User: My target is a phage head closure protein from Eubacteriales, and my binder is an antibody Fv. How does the starting design sit on it?

Target: MWCDTLELGKLEIAVNDNGVEEETITTREVFCNEKSVTTNEYYQSSQNGNEIKIIFEVKQIDYEKEQFVLYENETYKIIRTYKTNSEDIELHCALKEGLA

Starting design: VH: QVQLQESGPGLVKPSQTLSLTCSFSGFSFSNPYLEIGWIRQPSGKGLEWLAYIDADNFKEYNPSLKSRLTISKDTSKNQVSLKITSVTAADTAVYFCARIIYRLFAYWGQGTLVTVSS VL: DIQMTQSTSSLSASVGDRVTITCRASQRIDKYLAWYQQKPGKAVKLLIYYATKLYSGVPSRFSGSGSGTDYTLTISSLQQEDFATYFCQQNYDYPLTFGQGTKLEIK

The two are predicted to dock like this:
């Protein structure tokens, strides 16, 4: 049931008032599958040594190649995506430490 | 002032491990979004992305080379290292490090030539 | 893997000319396309990202266009300092991949 939400975060390049480039994160809220909020350590990105902490399922039309998920006051990096069917996509995420 | 500088051995014999270091200034891993990557360019050829590492030690490798690559960082020294094992003549290239912003190579070092030869 | 093709390996042009360099992706990349400038002995410079957006500090004579699989870099009035090799790069998906480069030479 698509009752839960998360924020997708996209890193963007901007130039500040001093003419210096700076990174900003733009976020937007999307529905996610509640069943996909569980932590799943079996999903390592594995040959890289990275650990997947959580998997979110969202609609493919809602995913626009964002790099981050903000969920329950944690920030996650999206390390892999898997299209599970014609409409849905899983976001396999590692915890982005130092932001929480 | 953002700067990156590569250092490497210049010459490496076949089958040995190639070790490269990227030293940078003007930014640091205190930025939680910092990513540093490696790209190489064989003589007269195109550019090939090799790997990156971020502030949280998250890593990606080019799958064609992954079994031979190791990327690591030393946050206190503002350095990122790349090792390539079991080198051959095909690994002869100019090696660059770069600051990555969302899969874009925003700032590059000057490059360092590594030659694999007996 | 997404292959990037720059069909022209070199171009000759004169100062003041309008130059167009092309790049084709092996699949749709939805404007996740960047252009870089490389000169011997110099650091590579990012020129254009998201197909059309000018990176900070890049002269306005540079512009990018395209969508889907086909992209172009245009230099509207070539300057002496613009003679270099130009690469496209897709940032749509890993592994990140580059075109083979187009060398712009003085006529």

Model: All structures and binding changes here are computed predictions, not measurements. Numbering runs sequentially along each chain.

Heavy-chain Glu35, Asp54 and Asp56 form salt bridges with a basic patch, target Lys77 and Lys96, beside which heavy-chain Tyr33 and Phe58 pack. Heavy-chain Arg99 pairs with target Glu23, and heavy-chain Ile101 rests against target Leu11 and Ile13. The light chain reaches target Ile13, Glu21, Glu64 and Lys65.

User: What about heavy-chain Tyr107 to Glu with light-chain Tyr32 to His?

Model: Tyr107, in CDR-H3, hydrogen-bonds to target Glu21. Tyr32, in CDR-L1, bonds to target Glu64's backbone and lies against Lys65. Predicted binding is much weaker, with no reliable pose. The new glutamate may repel Glu21, but either substitution could be responsible.

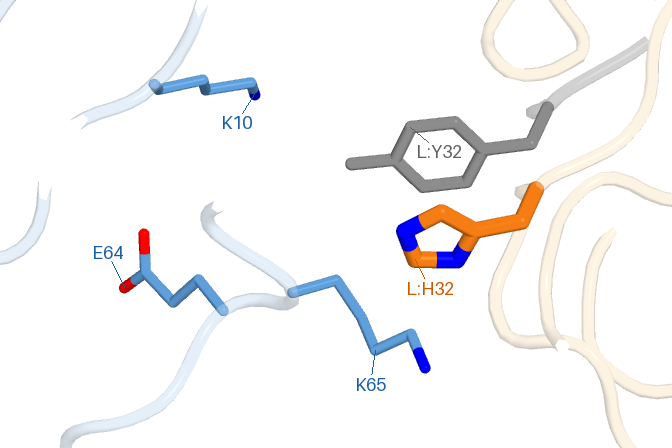
Light-chain Tyr32 to His near target Glu64 and Lys65, with the old side chain gray, the new one orange and target residues blue. Here and below, any dashes link polar atoms that lie close in one sampled model; a bond that most other predictions lack is treated as absent in the text.

User: And heavy-chain Pro32 to Tyr with Phe58 to Asp?

Model: Pro32, in CDR-H1, touches target Leu99 and bonds through its backbone to Lys96. Phe58, in CDR-H2, covers target Asn50, Lys77 and Ile79. Predicted affinity decreases sharply. The complex cannot be placed confidently, so lost loop rigidity and lost packing are only possible explanations.

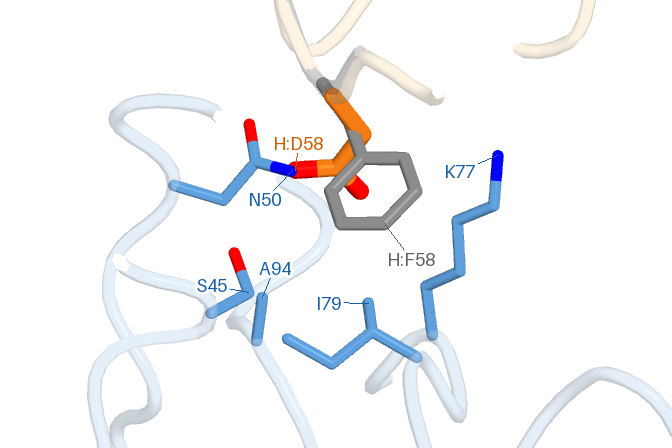
Heavy-chain Phe58 to Asp, overlaid on the earlier pose, near target Asn50, Lys77 and Ile79.

User: How does heavy-chain Asn31 to Arg with Phe58 to Thr fare?

Model: Asn31, in CDR-H1, grazes target Glu23, while Phe58 packs around target Lys77. The candidate scores level with the starting design, which remains the current lead. Arg31 forms salt bridges with target Glu21 and Glu23, and Thr58 hydrogen-bonds to Lys77. However, heavy-chain Glu35 and Tyr52 release that lysine, so gains and losses may cancel.

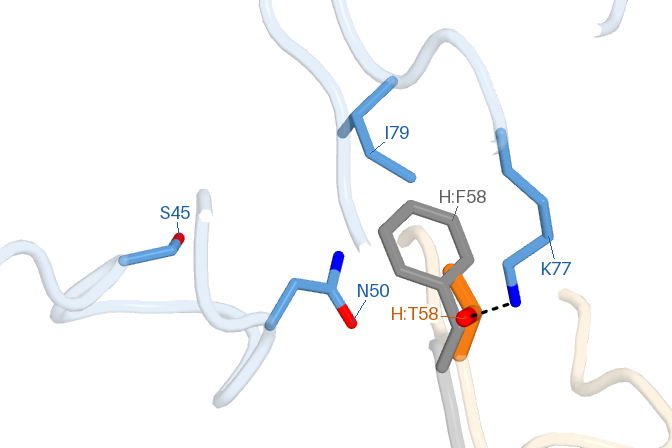
Heavy-chain Phe58 to Thr beside target Asn50, Lys77 and Ile79.

User: What about heavy-chain Phe58 to Tyr with light-chain Tyr49 to Phe?

Model: Phe58 meets target Asn50, Lys77 and Ile79, and framework Tyr49 brushes target Ile13. The pair is predicted to be very damaging. One hydroxyl is added and another removed, but there is no dependable pose to show which matters.

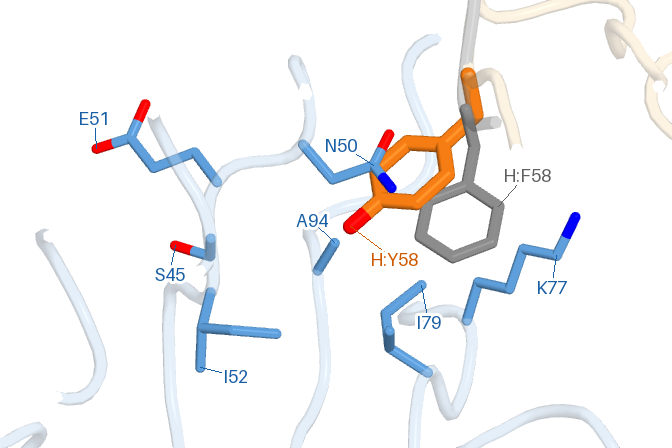
Heavy-chain Phe58 to Tyr among target Asn50, Ile52, Lys77 and Ile79.

User: And light-chain Tyr55 to Arg?

Model: Tyr55, in CDR-L2, contacts target Ile13 and hydrogen-bonds to Glu21. Predicted affinity is about unchanged, so the current lead stays. Arg55 makes a salt bridge with Glu21, which plausibly offsets the lost ring packing.

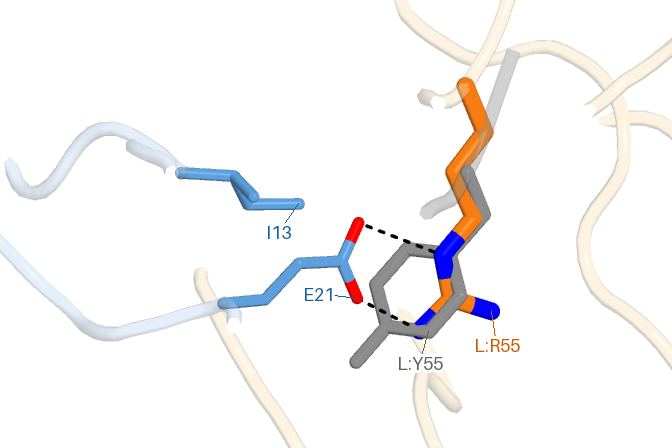
Light-chain Tyr55 to Arg beside target Ile13 and Glu21.

User: What happens with heavy-chain Phe58 to Leu and Tyr102 to Thr?

Model: Phe58 spans target Asn50, Lys77 and Ile79. Tyr102, in CDR-H3, touches target Leu11 and Gln67 and bonds to Lys65's backbone. The substitutions are predicted to be tolerated, but are not carried forward. Leu58 still contacts Asn50 and Lys77, and Thr102 retains Leu11, apparently preserving enough packing.

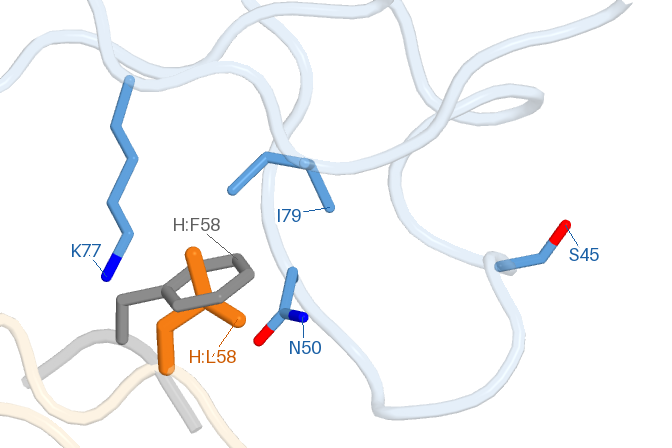
Heavy-chain Phe58 to Leu near target Asn50, Lys77 and Ile79.

User: How about heavy-chain Asp54 to Glu with Phe58 to Thr?

Model: Asp54, in CDR-H2, bridges target Lys77 and Lys96, and Phe58 also leans on Lys77. This scores far below the current lead and gives no trustworthy pose. Since Thr58 is tolerated in another pairing, suspicion falls on Glu54, perhaps too long to fit between the lysines, though it is not tested alone.

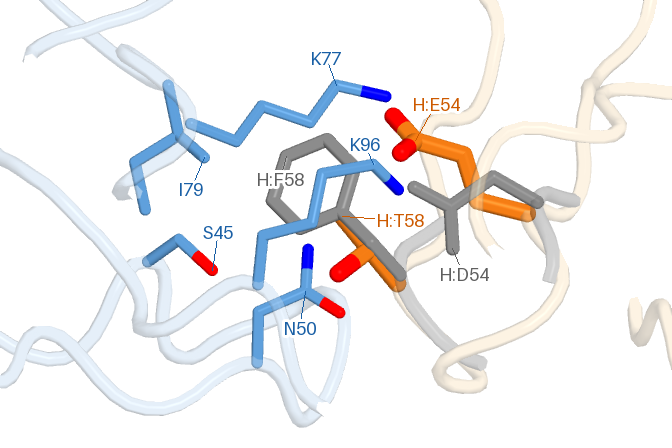
Heavy-chain Asp54 to Glu and Phe58 to Thr, overlaid on the earlier pose, near target Lys77 and Lys96.

User: And heavy-chain Asn31 to Asp with Asn57 to Asp?

Model: Asn31 skims target Glu23, and Asn57, in CDR-H2, skims target Asn50. Predicted binding holds steady, leaving the current lead in place. Asp31 sits near the like-charged Glu23 and Asp57 remains peripheral, suggesting that these edge positions can accommodate a charge.

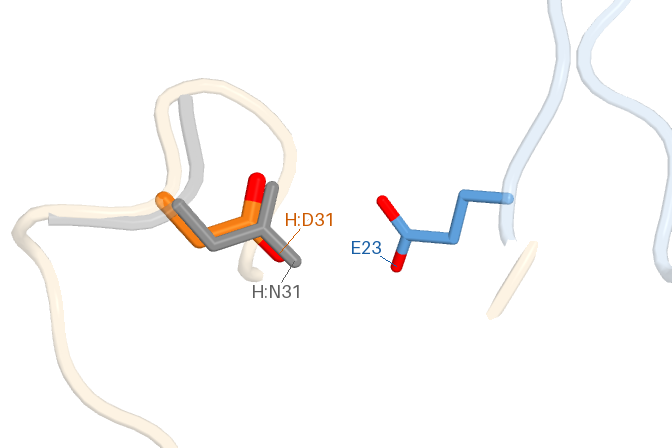
Heavy-chain Asn31 to Asp beside target Glu23.

User: What about heavy-chain Pro32 to Tyr with Asp56 to Tyr?

Model: Pro32's backbone bonds to target Lys96. Asp56, in CDR-H2, pairs with that lysine and bonds to target Glu97's backbone. Predicted affinity decreases greatly, and the pose is uncertain. Two bulky rings might disrupt the hold on Lys96, but their effects cannot be separated.

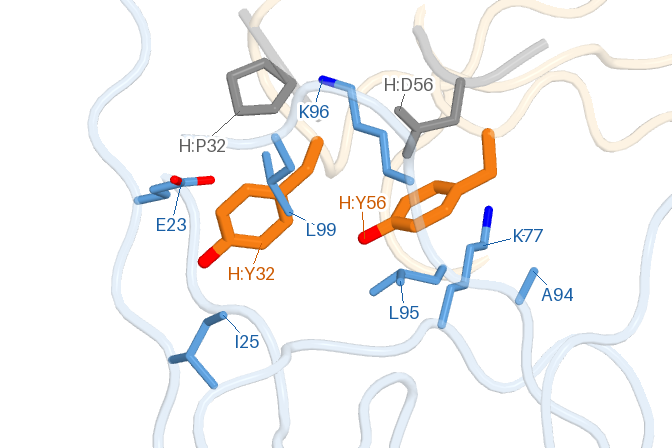
Heavy-chain Pro32 to Tyr and Asp56 to Tyr around target Lys77, Lys96 and Leu99.

User: And heavy-chain Tyr102 to Asn?

Model: Tyr102 lies against target Leu11 and Gln67 and bonds to Lys65's backbone. Predicted binding is stronger, making this the current lead. Asn102 hydrogen-bonds to Gln67 and the backbone of Leu11. Neighbouring heavy-chain Arg103 now bonds to target Lys65's backbone instead of crowding its positive charge. The shorter amide probably allows a better polar fit for the loop.

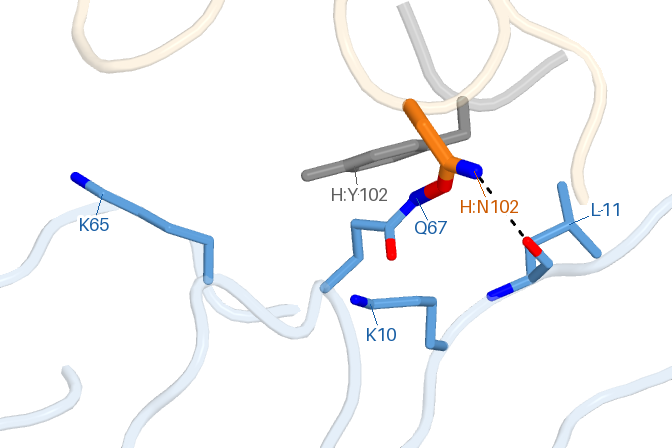
Heavy-chain Tyr102 to Asn among target Leu11, Lys65 and Gln67.

User: How does heavy-chain Phe29 to Trp with light-chain Tyr55 to Arg fare?

Model: In the current lead, neither Phe29, in CDR-H1, nor Tyr55 touches the target consistently. Predicted affinity increases greatly, and both substitutions are kept. Trp29 just reaches target Leu99, while Arg55 packs against target Glu21 and forms a salt bridge with it. Unlike before, arginine has no steady tyrosine contacts to sacrifice, which may explain the difference, although Trp29 could also contribute.

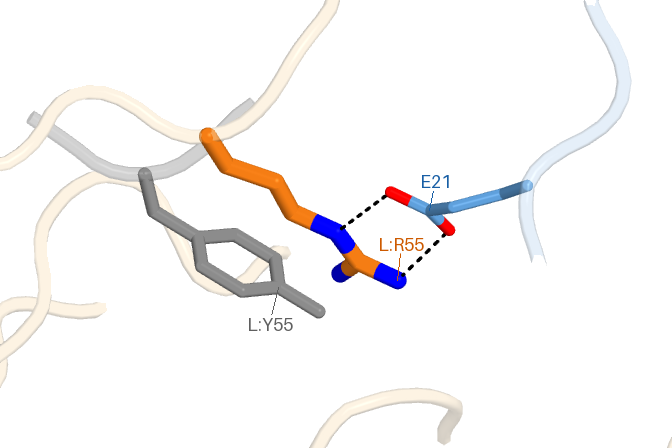
Light-chain Tyr55 to Arg beside target Glu21.

User: What about heavy-chain Arg99 to Lys with light-chain Tyr49 to Trp?

Model: Arg99, in CDR-H3, pairs with target Glu23, and Tyr49 only grazes target Ile13. The candidate is predicted to be advantageous and becomes the current lead. Lys99 preserves the salt bridge, Trp49 packs against Ile13, and heavy-chain Ile101 gains contact with target Leu11. Fuller coverage of this hydrophobic patch is a likely reason, though neither substitution is isolated.

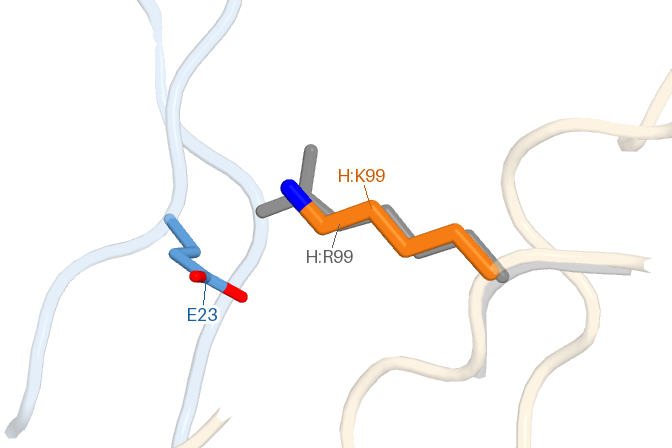
Heavy-chain Arg99 to Lys beside target Glu23.

User: And heavy-chain Asn102 to Tyr, restoring the original residue?

Model: Asn102 bonds to target Leu11's backbone and nestles against Leu11 and Gln67. The reversal scores below the current lead. Tyr102 contacts target Lys10 and Gln67 and takes over the bond to Lys65's backbone from heavy-chain Arg103. This supports the idea that asparagine helps by letting both loop residues engage the target backbone.

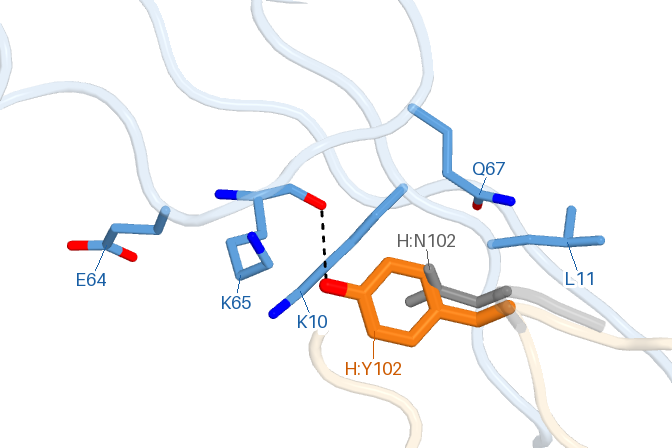
Heavy-chain Asn102 to Tyr near target Lys10, Leu11, Lys65 and Gln67.

User: What happens with heavy-chain Asp56 to Tyr and Ile101 to Leu?

Model: Asp56 holds target Lys96 and Glu97's backbone, while Ile101, in CDR-H3, touches target Leu11, Ile13 and Glu23. Together they are expected to hurt badly. Leu101 keeps the same partners, whereas Tyr56 lies against target Lys77 and Lys96 without aspartate's polar bonds. Heavy-chain Pro32 and Tyr33 also lose Lys96, and heavy-chain Asn102 loses its bond to Leu11. Removing the aspartate looks the likelier cause.

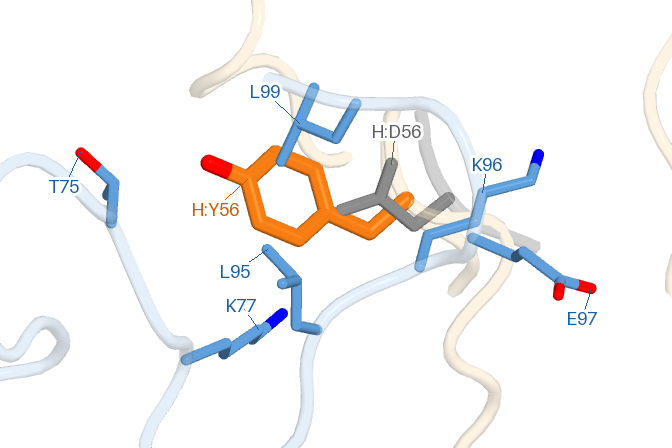
Heavy-chain Asp56 to Tyr near target Lys77, Lys96 and Glu97.

User: How about heavy-chain Asn102 to Gly with light-chain Trp49 to Tyr?

Model: Asn102 engages target Leu11 and Gln67, and Trp49 covers target Ile13. Predicted binding is weaker. Both smaller residues only brush those partners, so either loss of contact could account for it.

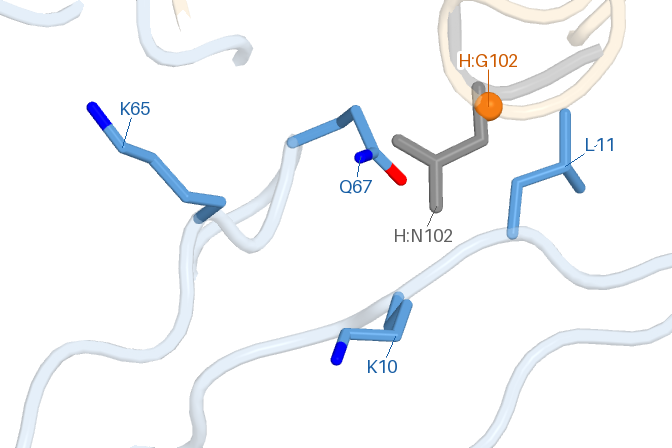
Heavy-chain Asn102 to Gly near target Leu11 and Gln67.

User: And light-chain Ser56 to Asp with Tyr92 to Ile?

Model: Ser56, in CDR-L2, hardly reaches target Val15. Tyr92, in CDR-L3, rests on target Lys65 and bonds to it through its own backbone. Predicted affinity scarcely moves, so neither is kept. The new aspartate contacts Val15, while Ile92 retains the packing but loses the bond, perhaps an even trade.

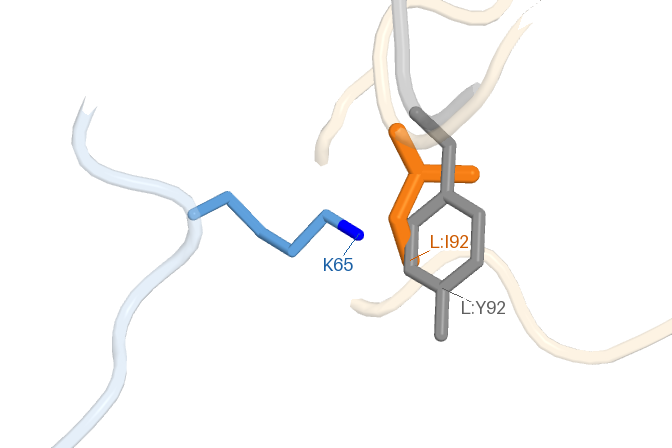
Light-chain Tyr92 to Ile beside target Lys65.

User: What about heavy-chain Ile101 to Val with Tyr107 to His?

Model: Ile101 meets target Leu11, Ile13 and Glu23, and Tyr107 hydrogen-bonds to target Glu21. The candidate scores about level with the current lead, which stays. Val101 keeps the same contacts, while His107 merely skims Glu21, suggesting that the hydrogen bond is dispensable here.

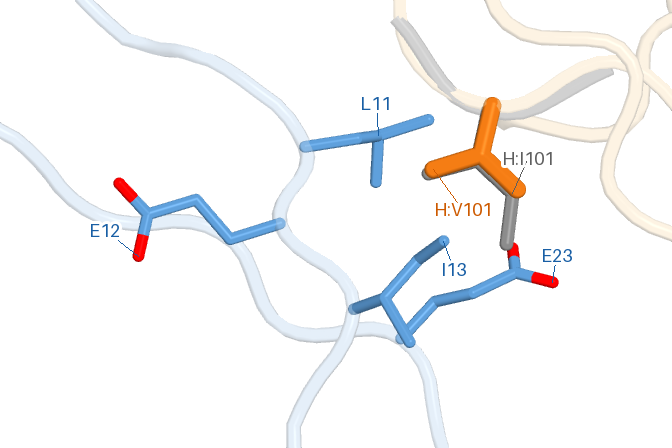
Heavy-chain Ile101 to Val near target Leu11, Ile13 and Glu23.

User: Which design is best overall?

Model: It carries heavy-chain Phe29 to Trp, Arg99 to Lys and Tyr102 to Asn, with light-chain Tyr49 to Trp and Tyr55 to Arg. Its predicted binding is much stronger than the starting design's, and its interface is modelled confidently.

Final design: VH: QVQLQESGPGLVKPSQTLSLTCSFSGFSWSNPYLEIGWIRQPSGKGLEWLAYIDADNFKEYNPSLKSRLTISKDTSKNQVSLKITSVTAADTAVYFCAKIINRLFAYWGQGTLVTVSS VL: DIQMTQSTSSLSASVGDRVTITCRASQRIDKYLAWYQQKPGKAVKLLIWYATKLRSGVPSRFSGSGSGTDYTLTISSLQQEDFATYFCQQNYDYPLTFGQGTKLEIK

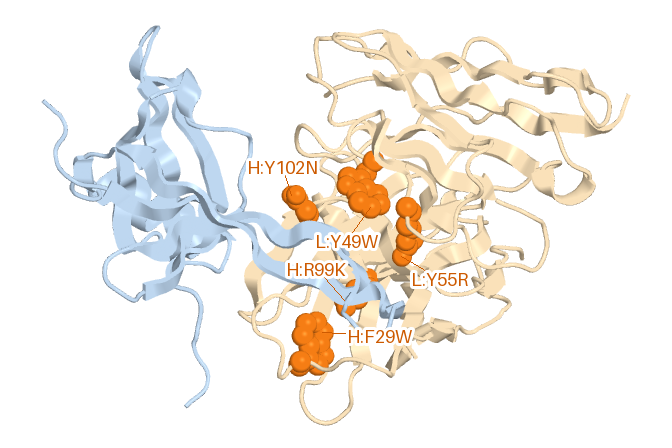
The final complex, with the target pale blue, the binder pale orange and side chains that differ from the start as orange spheres.

User: What does this target want from a binder?

Model: The predictions favor acidic side chains at heavy-chain positions 35, 54 and 56, facing target Lys77 and Lys96, and positive ones at heavy-chain 99 and light-chain 55, facing target Glu23 and Glu21. They favor hydrophobic cover for target Leu11 and Ile13, supplied by heavy-chain Tyr33, an aliphatic residue at heavy-chain 101 and light-chain Trp49. At heavy-chain 102, they prefer asparagine, which reaches the target backbone.

They argue against lengthening heavy-chain Asp54, putting tyrosine at heavy-chain 32 or 56, or placing an acid at heavy-chain 107, although each warning comes from paired substitutions. Heavy-chain 58 accepts leucine or threonine in some pairings, but candidates with aspartate or tyrosine there score far lower, so phenylalanine remains the best-supported choice.